Q: What is the target, and where does the antibody sit on it?

A: It is a polyketide cyclase from a Porticoccaceae bacterium, possibly just one domain. The site spans a helical surface and the neighbouring strands and loops. All structures here are computed, and every effect described comes from a model's assessment of the interface, not from measurement.

Q: Here is the target sequence: MAWDIFKKPDRVDWVPGVKHCIFDGEIRTLDFPGVGKIREKILCLDHDRKIIEYSCIETPGNLENHHAKIEIRGNPNNDSCTLVWTVIVSPKELEPFIEQSMLGCLGAINELLTAK

And here is the starting antibody Fv: VH: DVQLQESGPSLVKPSQTLSLTCSVTGDSLTSIGWSWIRKFPGNRLEYMGYVNGDGDAYYNPSLKSRISITRDTSKNQYYLDLNSVTTEDTATYYCANFFGTYWGQGTLVTVSA VL: DIVLTQSPATLSVTPGNSVSLSCRASQSIIRALHWYQQKSHESPRLLIKYDRYRESGIPSRFRGRGRGTRFRLSINSVETEDFGMYFCQQTLSDPPTFGGGTKLEIK

Co-folded model of the target and the binder:
């Protein structure tokens, strides 16, 4: 199930190049390829609606604002689901870097969902 | 506009250290990682390593004992040092951002006695 | 290290015809395969990222397709500006590695 990937904030096998994550119940700390150590606060973890929202609160770069949401929208009558991943970031010059990272993650997510 | 430019010597003697500078404009060294890549005669490309936005570096294991990548964020420059060079280190050296979207123009370094 | 094998080493084509370039990985790289173009005396230029996503400014005649260990770059209706070297690169496993290149030349 797609939600199984995201329901535990410290699971990072869907993020290429990230080997481990430390999660204290509120903030996850991880080493991100190309960036270094970052800390993300989990703003929402709703298992019923299959929503996780998070924000980067510490990073080496010049990040002003960051808010991300992952939502799994399923059809209860079939096996299809939609992954909706939205990220708001500023300054806008960081958007291409975020997009590149997301594209890498989508490949890994797809492999996890199709493995067996 | 992000621009990268390599600078340094074009000729280095065997057993010496090859030292190059990449000057970056239009972006900060802390926003994303920055790489060194070289192209040998015969068109073979080798990824040498990168320095992260936080300053930690990664090196290709084939070069690990000889390579150092460092930076000076106040000058927005990052550096390649390759120790104990031989003629097999003759190549065009490129700096590039981590994702390969911006590259310097490249600098040919010849290792010769 | 993940070895990328590109074929053919040289591909001769008349402008207007279409070509396909191959890149094979020694183990699965999922979709972490990128395509670069390098013309004489120029720096590498990123064409396609993560198998199929064109970099900004790259013409739609360039298309990537593949997964796992087998990847292809297609160029529909080759133009004279397309001649040069083409390299694939994987970034799934450290160190990132490049293929040996395919030279695209005028027939």
């Amino acid at each position: 199930m797609a939600w199984d990937i995201f329901k535990k904030p410290d699971r990072v096998d869907w993020v290429p190049g990230v080997k481990h994550c430390i999660f204290d119940g509120e903030i996850r700390t991880l080493d991100f390829p190309g960036v270094g150590k970052i800390r993300e606060k989990i703003l929402c973890l709703d298992h019923d609606r299959k929503i996780i929202e998070y924000s980067c609160i510490e990073t080496p770069g010049n990040l002003e604002n960051h808010h991300a949401k992952i939502e799994i929208r399923g059809n209860p009558n079939n096996d299809s689901c939609t992954l909706v991943w939205t990220v708001i970031v500023s300054p806008k010059e960081l958007e291409p870097f975020i997009e590149q990272s997301m594209l890498g993650c989508l490949g890994a997510i797809n492999e996890l969902l199709t493995a067996k | 506009d992000v621009q990268l430019q390599e600078s340094g010597p074009s000729l280095v003697k065997p057993s010496q250290t090859l030292s190059l500078t990449c000057s970056v404009t239009g972006d900060s060294l802390t926003s994303i990682g920055w790489s060194w890549i070289r192209k040998f005669p015969g068109n073979r490309l080798e990824y040498m390593g990168y320095v992260n936005g936080d300053g930690d570096a990664y090196y290709n294991p084939s070069l690990k004992s000889r390579i150092s990548i460092t930076r000076d964020t106040s000058k927005n420059q990052y550096y390649l040092d390759l120790n104990s060079v031989t003629t097999e280190d003759t190549a065009t050296y490129y700096c590039a951002n981590f994702f390969g979207t911006y590259w310097g123009q490249g600098t040919l370094v010849t290792v010769s006695a | 290290d993940i070895v990328l094998t590109q074929s053919p080493a040289t591909l001769s084509v008349t402008p207007g015809n279409s070509v396909s370039l191959s890149c094979r990985a020694s183990q699965s790289i999922i979709r972490a395969l990128h395509w670069y173009q390098q013309k004489s005396h120029e720096s590498p230029r990123l064409l396609i990222k993560y198998d199929r996503y064109r970099e900004s400014g790259i013409p739609s005649r360039f298309r990537g397709r593949g997964r796992g260990t087998r990847f292809r770059l297609s160029i529909n209706s080759v133009e004279t500006e397309d001649f040069g070297m083409y390299f694939c690169q994987q970034t799934l496993s450290d160190p990132p590695t490049f293929g040996g290149g395919t030279k695209l030349e005028i027939k």

How are residues named?

A: H: marks the heavy chain and L: the light chain, each numbered sequentially; target residues have no prefix. Each step alters the template, meaning the best design so far.

Q: Does H:Y50L, in CDR-H2, leave predicted binding unchanged?

A: No, it falls sharply. The tyrosine only grazes G34, yet with leucine the model cannot place the antibody reliably. So light a contact does not explain the loss; the ring may support the surrounding binding surface.

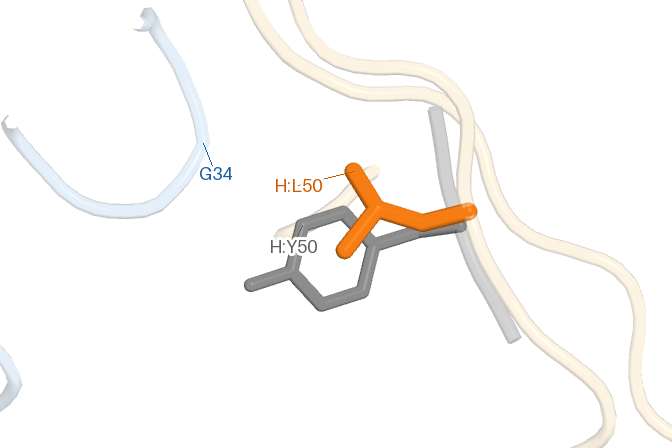
H:Y50L near G34, with the old side chain gray, the new one orange and target residues blue. These views use one predicted model apiece and draw its polar contacts as dashes; the text goes by what most predictions agree on, which may be fewer bonds.

Q: Tell me whether H:G33S, in CDR-H1, is predicted to bind better or worse than the template.

A: Much worse. The glycine forms a backbone hydrogen bond with G34, and the serine variant has no dependable docking position. Such a close approach probably leaves no room for a side chain.

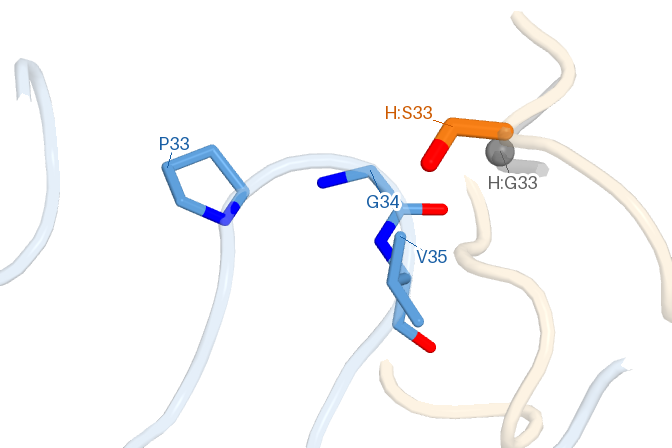
H:G33S laid onto the template's pose, beside P33, G34 and V35.

Q: What is the net effect of L:R31N, in CDR-L1?

A: A predicted gain. Arginine hydrogen-bonds to the backbone of L106, whereas asparagine bonds to the backbone of L103 and rests against G107. A short polar side chain seems to suit this stretch, where glycine leaves the helix backbone accessible. This variant becomes the template.

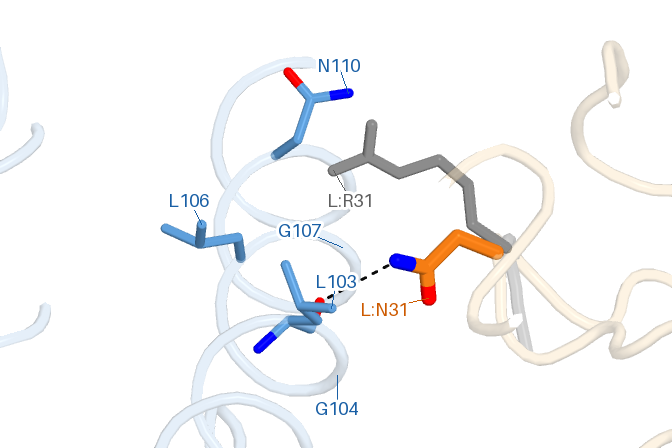
L:R31N with L103, G104, L106, G107 and N110.

Q: Is predicted binding lost if that position changes again, with L:N31Y?

A: Yes, it declines. Tyrosine still touches G107 but loses the hydrogen bond to L103, and the template's salt bridge between L:K49 and E99 disappears. The ring apparently cannot replace the amide's bond. Asparagine stays.

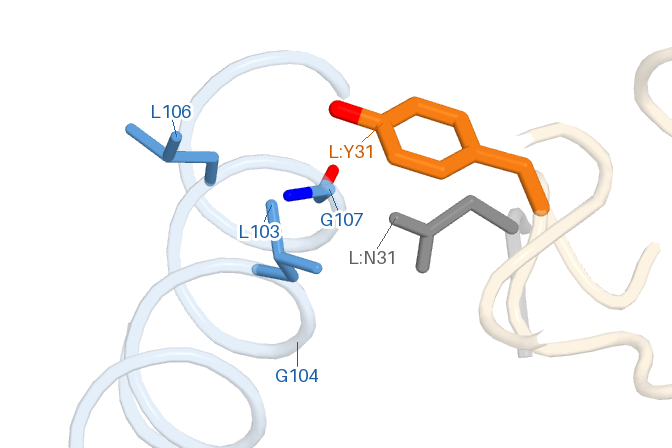
L:N31Y with L103, G104, L106 and G107.

Q: Does H:I32F, in CDR-H1, favour binding or disfavour it?

A: Neither, the prediction suggests. Isoleucine lies against F97, and phenylalanine additionally reaches V35 and L94. This hydrophobic patch accommodates the ring without evident benefit, so the template keeps isoleucine.

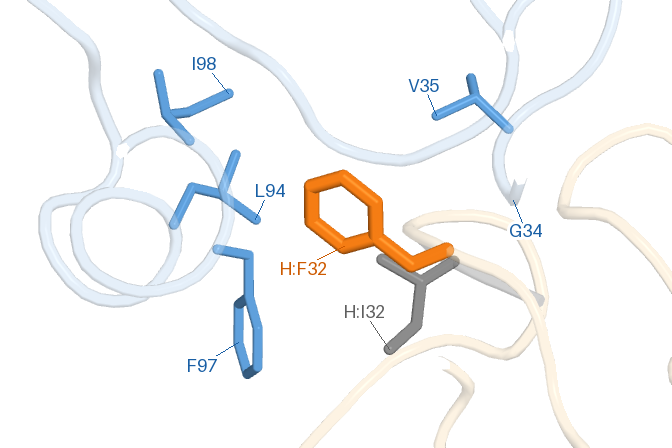
H:I32F among G34, V35, L94, F97 and I98.

Q: Which direction does binding move with H:D27N, also in CDR-H1?

A: Nowhere; it stays about flat in the model. Both residues merely brush F97, so the charge probably matters little here. The substitution is not kept.

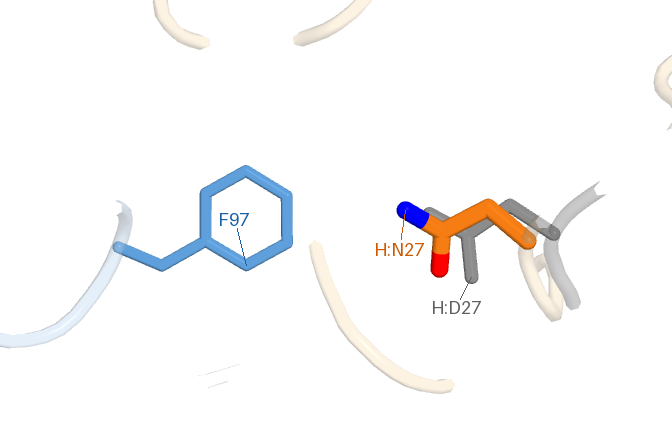
H:D27N near F97.

Q: Does H:I32V/H:G53D/H:F98L, spanning all three heavy-chain CDRs, leave predicted binding unchanged?

A: No, it drops steeply, and the model finds no trustworthy arrangement. In the template, H:I32 contacts F97, H:G53 makes backbone hydrogen bonds with G34 and V35, and H:F98 covers P33 and G34. Shrinking two hydrophobic residues and putting a charge beside V35 could each hurt, but their effects cannot be separated.

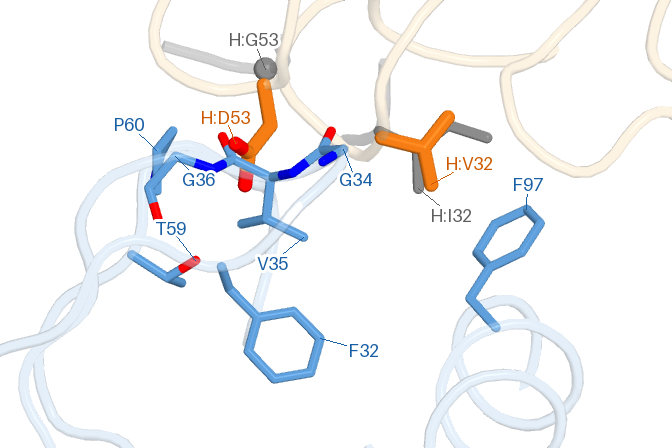
H:G53D and H:I32V laid onto the template's pose, near F32, G34, V35, P60 and F97.

Q: Tell me how H:I32K/H:F98S/H:T101D, in CDR-H1 and CDR-H3, compares with the template.

A: It is predicted to bind far worse, again without a reliable pose. The hydrophobic partners of F97 and of P33 and G34 become charged or polar, while H:T101, which only skims Q100, turns acidic. Lost nonpolar contact is a plausible cause, though no one substitution can be blamed.

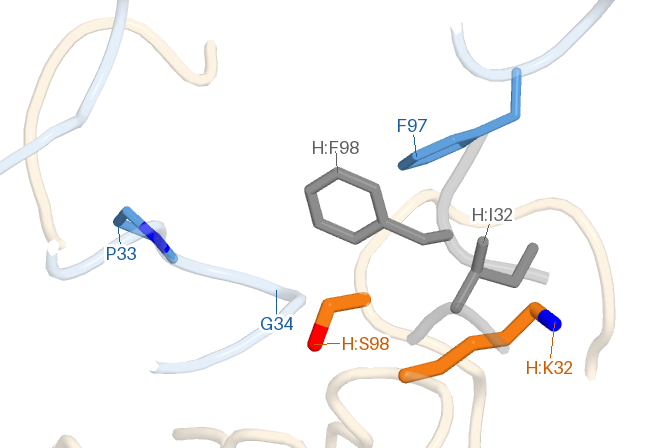
H:I32K and H:F98S with P33, G34 and F97.

Q: What is the net effect of H:Y50S, back in CDR-H2?

A: A net loss in predicted binding. Serine gives up the tyrosine's faint contact with P33 and G34, and nearby H:N52 loses its hydrogen bond to G34 and its contact with V35. Together with the leucine result, this suggests that the ring helps position its neighbours.

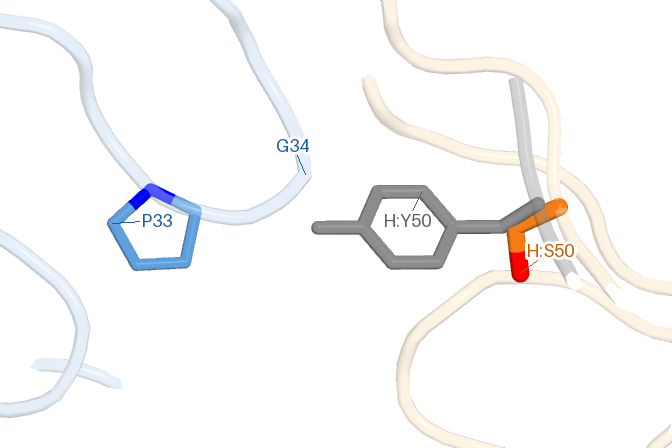
H:Y50S near P33 and G34.

Q: Is predicted binding lost with H:D54E/L:I30L/L:N31G, in CDR-H2 and CDR-L1?

A: Yes, it weakens. Glutamate preserves the aspartate's bonds to the V35 and K37 backbone and adds contact with K37, but remains near the like-charged D31. L:L30 keeps E111 and trades G107 for A108. L:G31 loses both L103 and G107, and H:N52 loses its bond to G34. The missing hydrogen bonds may matter, but no substitution is isolated.

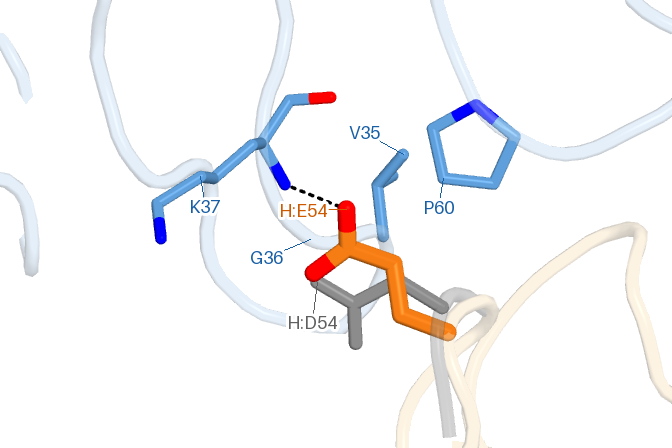
H:D54E with V35, G36, K37 and P60.

Q: Does L:Y53G, in CDR-L2, favour binding or disfavour it?

A: It disfavours it in the model. Tyrosine presses against L103, which glycine scarcely reaches, and across the interface H:G53 loses its backbone bond to G34. The target's leucine seems to need a substantial side chain covering it.

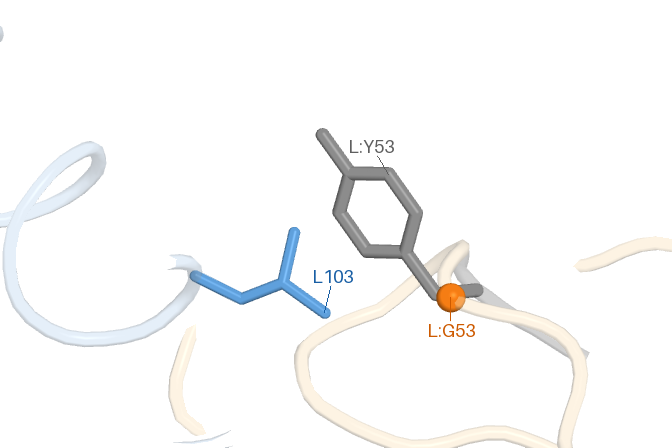
L:Y53G beside L103.

Q: Which direction does binding move with H:S31L/H:D54N/H:F98T, one in each heavy-chain CDR?

A: Downward, by prediction, and the antibody shifts. Where serine hardly meets G61, H:L31 reaches N62, P91 and E93. However, H:N54 retains only its P60 contact, and H:T98 lets go of P33 and G34. The backbone bonds from H:T30 to G61 and H:G33 to G34 also vanish, as does the contact of H:I32 with F97. The new contacts apparently cannot offset these losses.

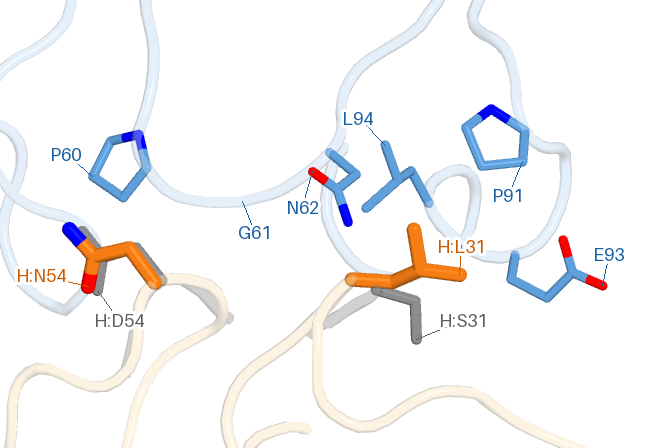
H:D54N and H:S31L, with the old binder laid onto the new pose, near P60, N62, P91 and E93.

Q: Does H:F99I, in CDR-H3, leave predicted binding unchanged?

A: No, it goes down a long way. Phenylalanine lies against F97 and Q100, while the isoleucine variant cannot be docked with confidence. Hydrophobicity alone seems insufficient; the ring's reach and flat shape probably matter.

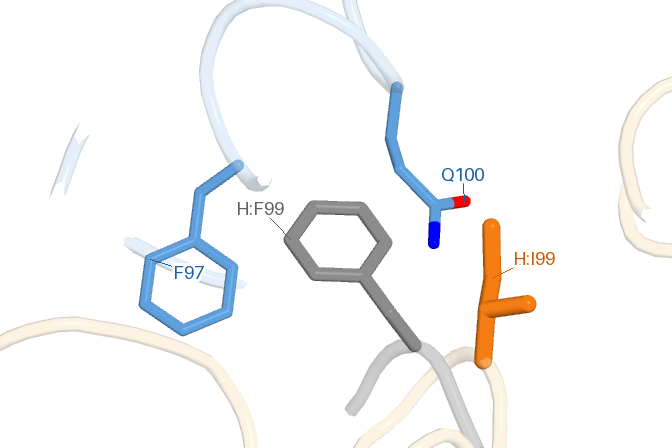
H:F99I laid onto the template's pose, beside F97 and Q100.

Q: Tell me whether L:N31V, in CDR-L1, is expected to bind better or worse.

A: Far worse. Valine keeps contact with G107, but its side chain cannot hydrogen-bond to L103. The salt bridge from L:K49 to E99 also goes, although L:I30 gains contact with A108. Tyrosine loses the same two bonds, so they do not explain why valine fares even worse.

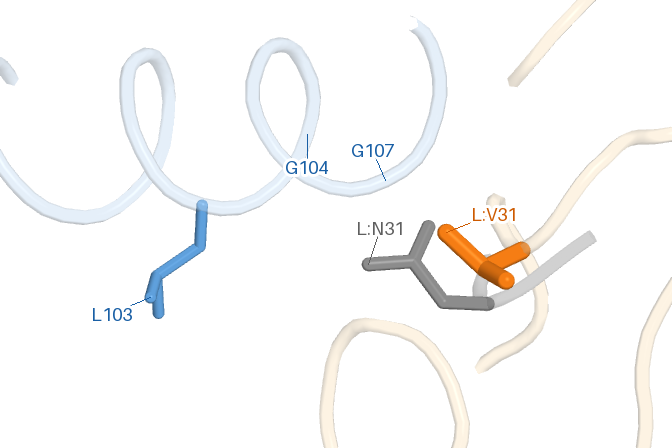
L:N31V with L103, G104 and G107.

Q: What is the net effect of H:G53L, in CDR-H2?

A: A net gain in modelled binding. Leucine gives up glycine's backbone bond to G34, keeps the one to V35, and adds side-chain contact with V35 and P60. H:T30 moves its backbone bond from G61 to N62, and H:S31 also bonds to N62, while the L:K49 salt bridge is lost. Filling the nonpolar space between V35 and P60 probably outweighs the losses. This is the new template.

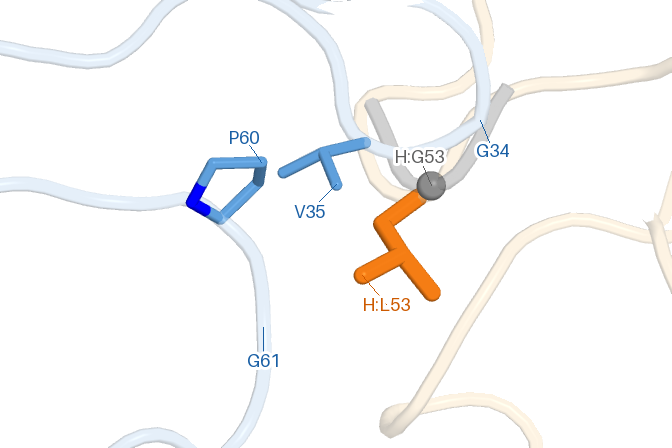
H:G53L with G34, V35, P60 and G61.

Q: Is predicted binding lost with H:S31L alone, in CDR-H1?

A: No, it is roughly preserved. Leucine keeps serine's contact with F97 and exchanges the hydrogen bond to N62 for contact with L94, while H:D54 gains contact with G36. The trade looks even, and the template stays as it is.

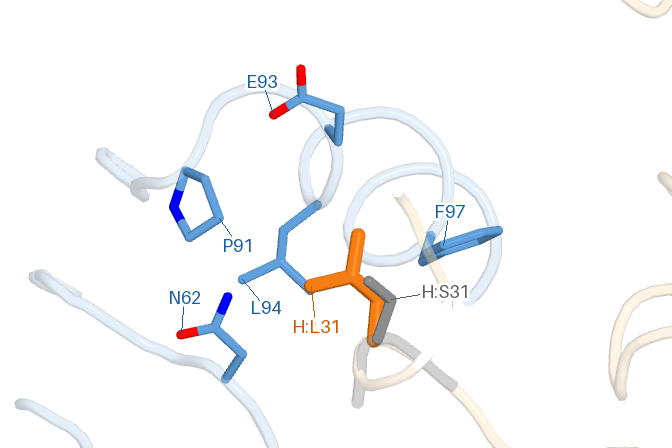
H:S31L with N62, P91, E93, L94 and F97.

Q: Does H:T30N/H:S31L/H:G100L, in CDR-H1 and CDR-H3, favour binding or disfavour it?

A: The prediction favours it. H:N30 keeps the backbone bond to N62, though not threonine's close packing. H:L31 loses serine's hydrogen bond but nestles among N62, E93, L94 and F97. H:L100, like the glycine, makes no consistent target contact. Elsewhere, H:S28 meets E93, H:D54 meets G36 and the L:K49 salt bridge returns, while L:N31 loses its bond to L103. Since H:S31L alone is about neutral, the gain seems to need one or both of the other substitutions. All three enter the template.

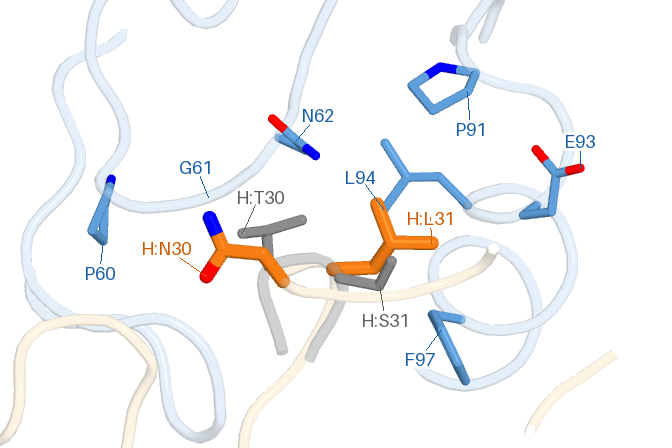
H:S31L and H:T30N near N62, P91, E93, L94 and F97.

Q: Which direction does binding move with H:S28R/H:I32T/H:L53V, in CDR-H1 and CDR-H2?

A: Downward, in the model. H:R28 turns serine's simple contact with E93 into salt bridges with E64 and E93, and touches P91. H:T32 keeps F97 but loses G34. H:V53 retains V35 and P60 and restores the backbone bond to G34. The smaller side chains may fill the interface less well, but these contacts do not clearly explain the decline.

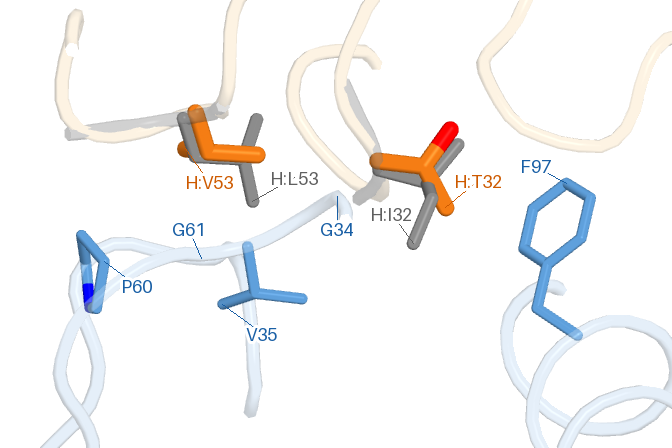
H:L53V and H:I32T with G34, V35, P60, G61 and F97.

Q: Which design comes out best overall?

A: The one carrying H:T30N/H:S31L/H:G53L/H:G100L/L:R31N. Its modelled interface is confident, and it is predicted to bind far better than the start.

Its sequence is: VH: DVQLQESGPSLVKPSQTLSLTCSVTGDSLNLIGWSWIRKFPGNRLEYMGYVNLDGDAYYNPSLKSRISITRDTSKNQYYLDLNSVTTEDTATYYCANFFLTYWGQGTLVTVSA VL: DIVLTQSPATLSVTPGNSVSLSCRASQSIINALHWYQQKSHESPRLLIKYDRYRESGIPSRFRGRGRGTRFRLSINSVETEDFGMYFCQQTLSDPPTFGGGTKLEIK

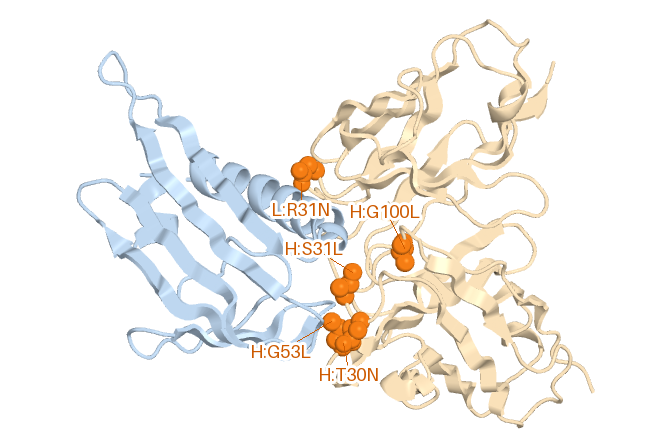
The final complex, with the target pale blue, the binder pale orange and side chains that differ from the start as orange spheres.

Q: What does this target want from a binder?

A: The predictions favour a close backbone fit along P33 to K37, made by H:G33, H:N52, H:L53 and H:D54. They favour glycine at H:33, tyrosine behind the contacts at H:50, and leucine at H:53 against V35 and P60. H:F98 covers P33 and G34; every variant replacing it fares worse, though each carries other substitutions.

On the helical surface, they favour phenylalanine at H:99 against F97 and Q100, with hydrophobic residues at H:31 and H:32 alongside. L:Y50 and L:Y53 cover L103, and the framework residues L:K49 and L:R67 pair with E99 and E111. Asparagine is the best residue tried at L:31, although its hydrogen bond does not persist in the final model.

The predictions argue against enlarging H:G33, removing the rings at H:50, H:99 or L:53, and placing valine or tyrosine at L:31. Extra hydrophobic contacts or salt bridges do not by themselves guarantee better predicted binding.